Reviewing a nanobody against a Nitrospira surface-adhesin protein E-like domain

The starting design is a 115-residue nanobody modelled against a surface-adhesin protein E-like domain-containing protein from Nitrospira. It lies across the target's strands and neighbouring loops, using all three CDRs and part of its framework. Every structure and every change in binding described here is computed, and none has been confirmed by measurement.

Target sequence: MQPLLMLMVLSYGMMAACTGGETPSGSPPSVAAEWTKIGETETYVYYADHGSIRKTDETVTMTDLFDYRTNQTEGGIPALSKITLREYDCQNRKSQPVKTTWFPDHMGSGAAGRTTGATGQLTTSASGTATAALMTIACGR

Starting nanobody: QVQLVESGGGLVQAGGSLRLSCAASGFTVKSYVMYWYRQAPGKEREWVAAIFTDRGRAEYADSVKGRFTISRDNAKNTVYLQMNSLKPEDTAVYYCYVLLGQQYWGQGTQVTVSA

Co-folded model of the target and the binder:
């Protein structure tokens, strides 16, 4: 029954369906960031998570990490790092944070502290700033 | 023309629920990061939630996480904010927002949560 080989192709298609064993439609994203050092200043070291890059029709989002050498005071609470999910308008070279989470320890460690969100105000990144370098990574230029 | 129109606000008791809608025209909500903001009287506008293009991934402000859910209906070109376990501090005008070459804001919808 050669049409029943189509059902064996369904078993074979189970192998093909199993080829989607990675991230099937609607599955959650990876839980771990892989931080790539982009640069540093006397105040902080900054990193990008390349695996977090997502494109829309006109913008890109990417997660970054700032790791501070000394405690920063955010809302009166000490923090040594922050993780920001940022939306980049690559054409107009402006950006805004979507969500920033402040952490008491280095490299996004410790119990998550304060979270701040987008202010609705766009940032223009001056040449030579961390945000300009991060925009180059996110936008690919 | 890009336009965002919020609806579904109203007066509700603490512990109650509301669902806000943001009807979009002039662009496809599926293709952009869509945001909810709110502004209480005498306070700065603050971010509430965002929904991303990748499979509807969402992010929330800490003050609403676990109580609010952002979603979208691509067929209706509409973004929703389901607000549960409402508290008096959730009282605000709620705005829909998109970054699309420039910033676009809706007119806002008032939510009032009574004690």
């Amino acid at each position: 029954m050669q049409p029943l080989l189509m059902l064996m192709v369904l078993s074979y298609g189970m192998m093909a369906a199993c080829t989607g064993g990675e991230t099937p439609s609607g599955s959650p994203p990876s839980v771990a960031a892989e931080w790539t050092k982009i640069g540093e200043t006397e105040t902080y070291v900054y990193y990008a998570d390349h695996g977090s890059i997502r494109k829309t029709d006109e913008t890109v989002t990417m997660t970054d990490l700032f790791d501070y050498r000394t405690n920063q005071t955010e809302g009166g609470i000490p923090a040594l790092s922050k993780i920001t999910l940022r939306e980049y308008d690559c054409q107009n070279r402006k950006s805004q944070p979507v969500k920033t989470t402040w952490f008491p320890d280095h490299m996004g460690s410790g119990a998550a502290g304060r979270t701040t969100g987008a202010t609705g105000q766009l940032t223009t990144s001056a040449s030579g700033t961390a945000t300009a370098a991060l925009m180059t990574i996110a936008c690919g230029r | 023309q890009v336009q965002l129109v919020e609806s579904g606000g109203g007066l509700v008791q603490a512990g109650g629920s509301l669902r806000l809608s943001c009807a979009a025209s002039g662009f496809t909500v599926k293709s952009y990061v869509m945001y909810w903001y709110r502004q209480a009287p005498g306070k700065e506008r603050e971010w509430v939630a965002a929904i991303f293009t990748d499979r509807g991934r969402a992010e929330y402000a800490d003050s609403v996480k676990g109580r609010f859910t952002i979603s979208r209906d691509n067929a209706k070109n509409t973004v929703y904010l389901q607000m549960n376990s409402l508290k008096p501090e959730d009282t605000a005008v709620y705005y829909c927002y998109v970054l699309l070459g420039q910033q676009y804001w809706g007119q806002g919808t008032q939510v009032t949560v009574s004690a």

Numbering runs sequentially along each chain and follows no antibody scheme. CDR1 meets the target's acidic D57 and E58, while its Y35 hydrogen-bonds to target E87 and Q96. CDR2 forms salt bridges to target R54 and K99. CDR3 reaches target N92, Q96 and L122, and framework aromatics cover the target's G117 to G120 stretch. Each trial is made on the baseline, the best design so far, and compared with it.

Trial 1 swaps Y32->R in CDR1, which in this model leaves the binder worse at binding. The tyrosine rests against target D57 and E58. Arginine would seem to suit those acids, but the variant cannot be placed reliably, so the contacts do not explain the loss.

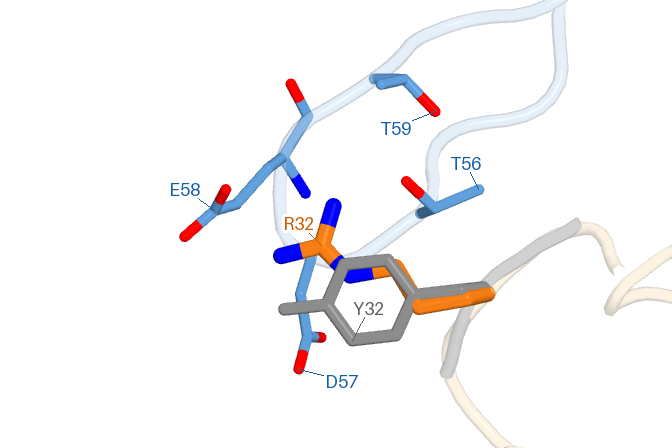
Y32->R, laid onto the earlier pose near target D57 and E58, with the old side chain gray, the new one orange and target residues blue. The close-ups each come from a single predicted structure, whose polar contacts are dashed; the description keeps to bonds found in a majority of the models.

Trial 2 makes S31->G in CDR1, and much predicted affinity is lost. The serine touches target D57 and shares a backbone-to-backbone hydrogen bond with it. Glycine could still make that bond, but may loosen the loop that presents it. No dependable complex emerges.

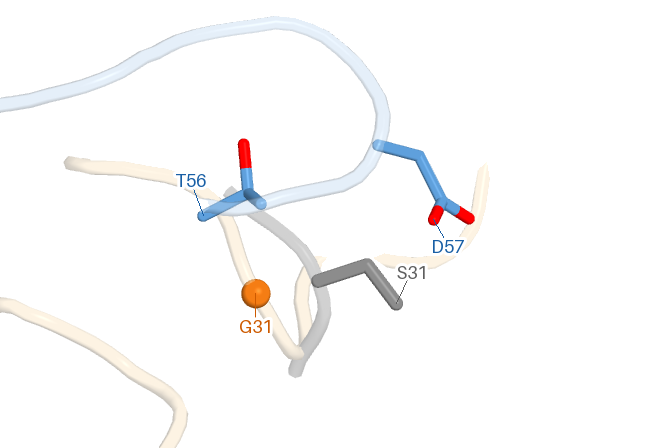
S31->G beside target T56 and D57.

Trial 3 combines S31->W with Y97->R and G101->D in CDR3, and its predicted binding is far inferior to the baseline's. The original residues hydrogen-bond to target D57, Q96 and N92, respectively. The new aspartate might be repelled by target E58 and D89, but the binding position is uncertain and no swap can be singled out.

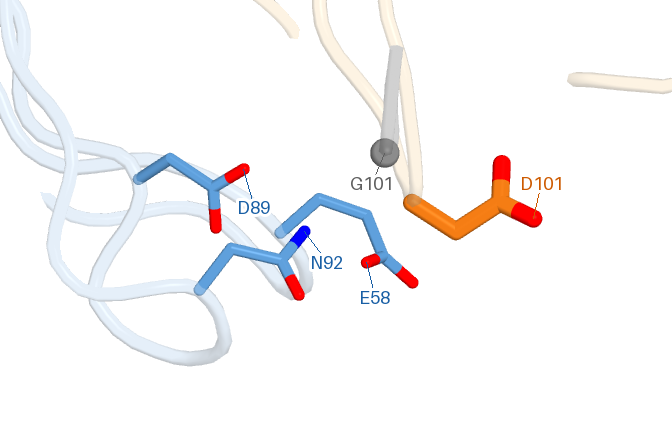
G101->D near target E58, D89 and N92.

In trial 4, following S31->R with D54->I and R55->S in CDR2, the modelled complex shows severely impaired binding. Isoleucine cannot keep binder D54's salt bridge to target R54, whereas binder R55 only grazes target T23. Without a trustworthy structure, the loss belongs to the three swaps together.

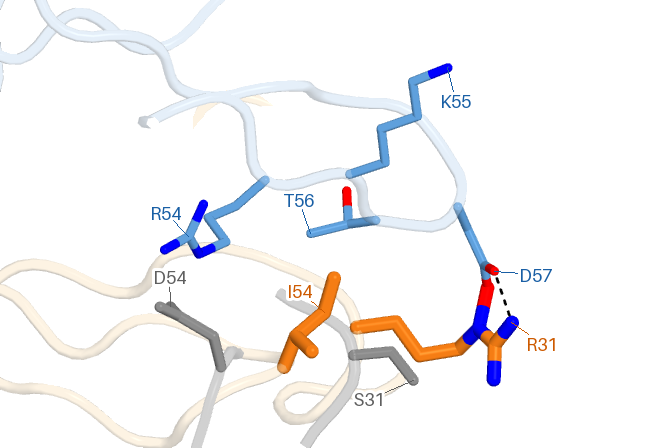
S31->R and D54->I along target R54 to D57.

Trial 5 puts F52->P in CDR2: predicted binding is sharply down. The phenylalanine lies on target T61 and L85. Proline shortens that nonpolar reach and constrains the backbone, either of which could explain why the variant finds no clear seat.

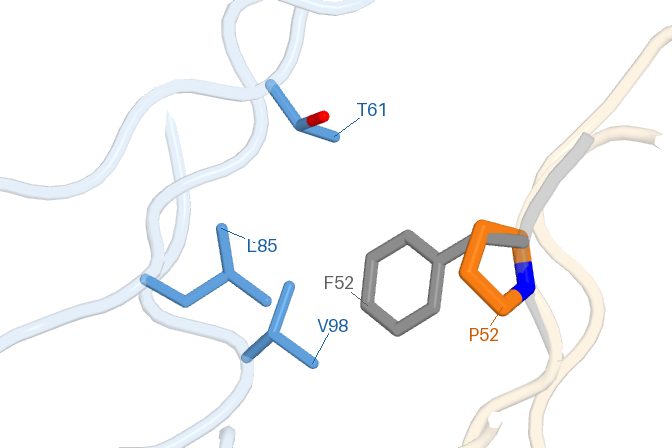
F52->P, laid onto the earlier pose near target T61, L85 and V98.

Trial 6, V33->R in CDR1, appears in the model to leave a much poorer binder. The valine sits against target E87. Arginine offers a complementary charge, yet no convincing arrangement results, perhaps because there is room only for a compact side chain.

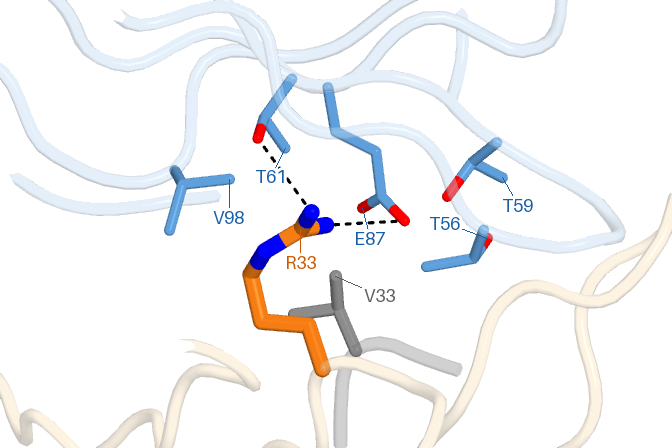
V33->R among target T59, T61 and E87.

In trial 7, as a result of E59->Y in CDR2 with Y97->N and L100->V in CDR3, expected affinity falls steeply. Binder E59 pairs with target K99, Y97 bonds to target Q96, and L100 just brushes target E58. Losing the charge pair or the aromatic ring could matter, but the complex is too uncertain to say.

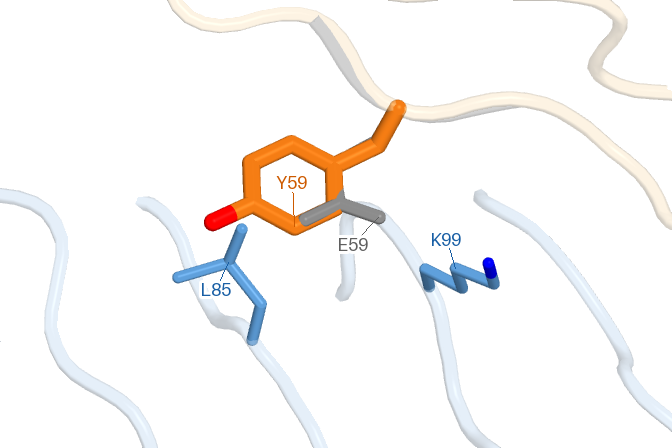
E59->Y, laid onto the earlier pose near target L85 and K99.

Trial 8 sets F52->Y against the baseline, and its computed binding is far inferior. Only a hydroxyl is added to the ring on target T61 and L85, yet the placement becomes unreliable. That spot may tolerate neither extra length nor a polar tip.

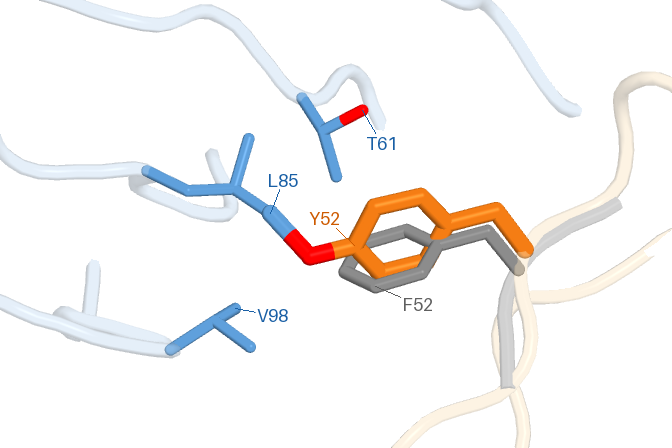
F52->Y near target T61, L85 and V98.

In trial 9, following D54->G, L99->F and L100->M, predicted binding is badly impaired. Glycine gives up the salt bridge to target R54, phenylalanine replaces a CDR3 leucine nestled among target T59, E87 and L122, and methionine alters a marginal contact with target E58. The model settles on no clear complex, and the cause stays unassigned.

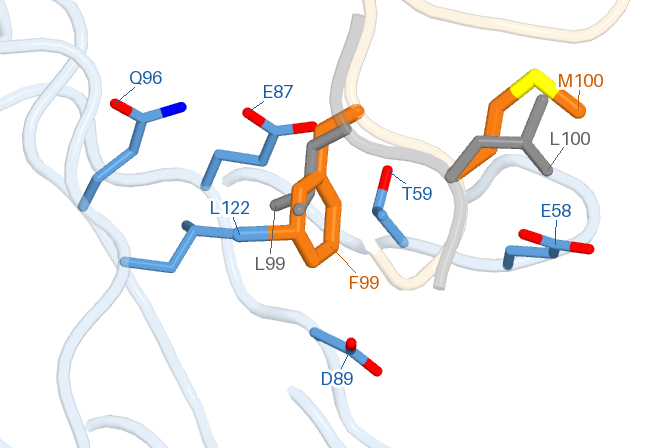
L99->F and L100->M near target E58, T59, E87 and L122.

Trial 10 tests S31->R alone: predicted binding is up. Arginine keeps the backbone hydrogen bond and packing with target D57 and adds a salt bridge to it, which probably explains the gain. This suggests that trial 4 suffered from its CDR2 swaps or from the combination. S31->R joins the baseline.

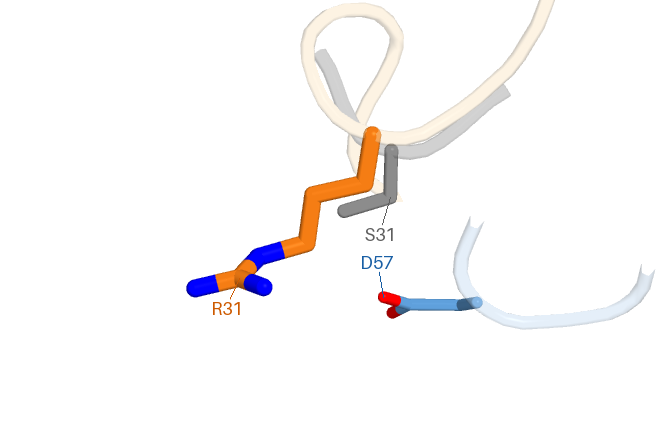
S31->R beside target D57.

Trial 11 brings together T53->E and E59->K in CDR2 with G101->H, and the model shows a far weaker binder. Binder T53 only skims target K55 and T56, and G101 bonds to target N92 through its backbone. Lysine replaces the acid paired with target K99, so repulsion is plausible, though the swaps are untested separately and the structure is unresolved.

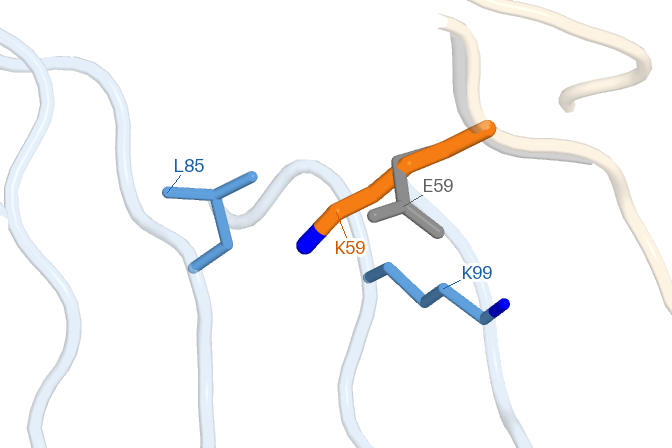
E59->K, laid onto the earlier pose near target L85 and K99.

In trial 12, with T53->S, E59->G and L100->I, a great deal of predicted affinity is lost. Two swaps are conservative changes at faint contacts, while glycine removes the salt bridge to target K99. No reliable placement is found. Every variant lacking binder E59 fares badly, which points to that charge pair without isolating it.

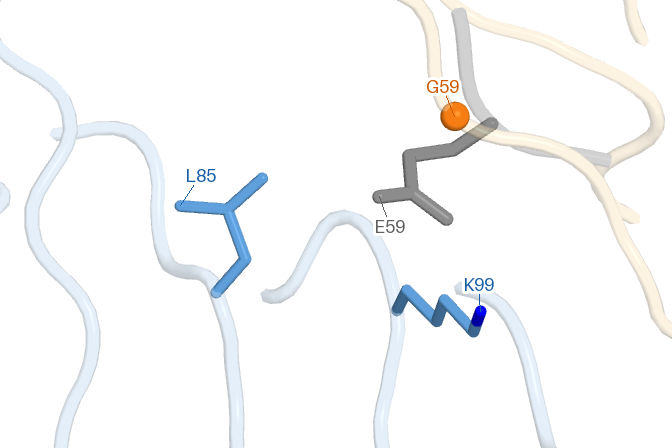
E59->G near target L85 and K99.

Trial 13 compares G101->K with the baseline, and its computed binding is superior. The backbone hydrogen bond to target N92 survives, and the lysine now lies against target E58. Binder W47 also picks up target V98. No new salt bridge appears, so added packing and a general attraction to the acidic patch are likely reasons. G101->K is carried forward.

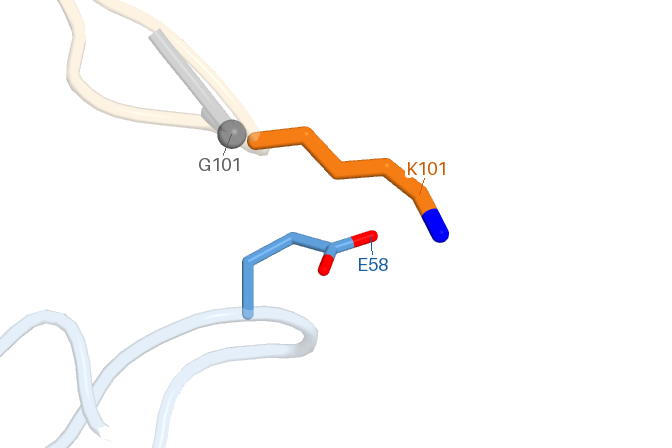
G101->K beside target E58, with the old binder laid onto the new pose.

In trial 14, following Y32->R with L100->A and Q103->E in CDR3, modelled binding is about unchanged. R32 forms salt bridges to target D57 and E58, A100 remains peripheral, and E103 touches target L122 as the glutamine does. Binder F52 gains target T61, but W47 loses target V98 and A118, and D54 stops packing against target R54. Gains and losses may cancel, and the baseline stands.

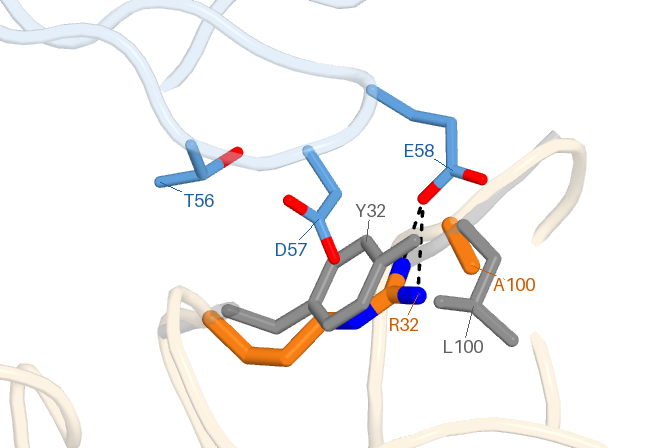
Y32->R and L100->A near target T56, D57 and E58.

Trial 15 combines Y32->R, F52->L and L99->Y: predicted binding is up, and the binder shifts on the target. R32 again pairs with target D57 and E58. L52 stays nonpolar and contacts target T61 in place of L85. Y99 keeps target T59 and L122, leaves E87, and hydrogen-bonds to D89. Binder Y35 gains a hydrogen bond to target Q96, and Y37 one to the target's A118 backbone, while binder D54's salt bridge and W47's contact with target V98 disappear. All three swaps are kept and share the credit. Given trials 1 and 14, the worth of R32 seems to depend on its surroundings.

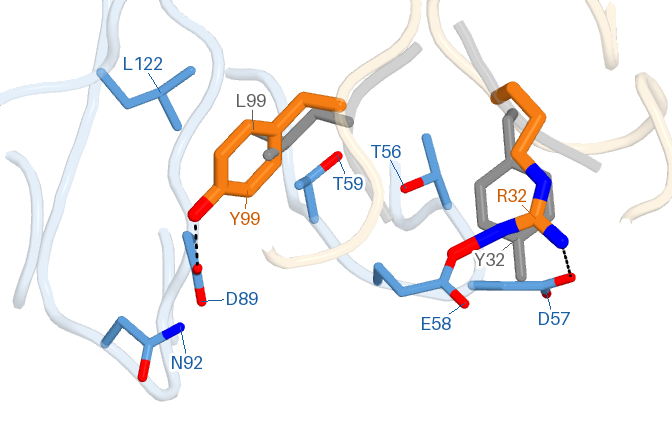
L99->Y and Y32->R near target D57, E58, T59, D89 and L122.

The best design carries S31->R, Y32->R, F52->L, L99->Y and G101->K. It is predicted to bind far better than the start, with a confidently modelled interface.

Final nanobody: QVQLVESGGGLVQAGGSLRLSCAASGFTVKRRVMYWYRQAPGKEREWVAAILTDRGRAEYADSVKGRFTISRDNAKNTVYLQMNSLKPEDTAVYYCYVYLKQQYWGQGTQVTVSA

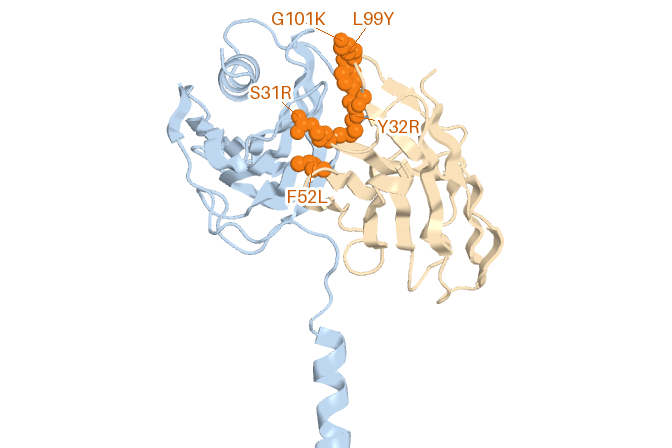
The final complex, with the target pale blue, the binder pale orange and the side chains that differ from the start as orange spheres.

The predictions favor positive side chains facing the target's D57 and E58. Binder R31 and K101 each help as single swaps, while R32 appears in an improved design only alongside other changes. They also favor keeping an acid at binder 59 opposite target K99, a compact residue at 33 against target E87, and a nonpolar one at 52 near target T61. Tyrosine at binder 99 suits target D89 in the final combination. Binder Y35, Y37, W47, Y97 and W105 supply an aromatic surface over target V98, K99 and G117 to G120, and binder D62 bonds to target T115. The salt bridge to target R54 appears dispensable in the final arrangement. The models argue against glycine at binder 31, arginine at 33, and proline or tyrosine at 52, and against assuming that an opposite charge will help wherever it is placed.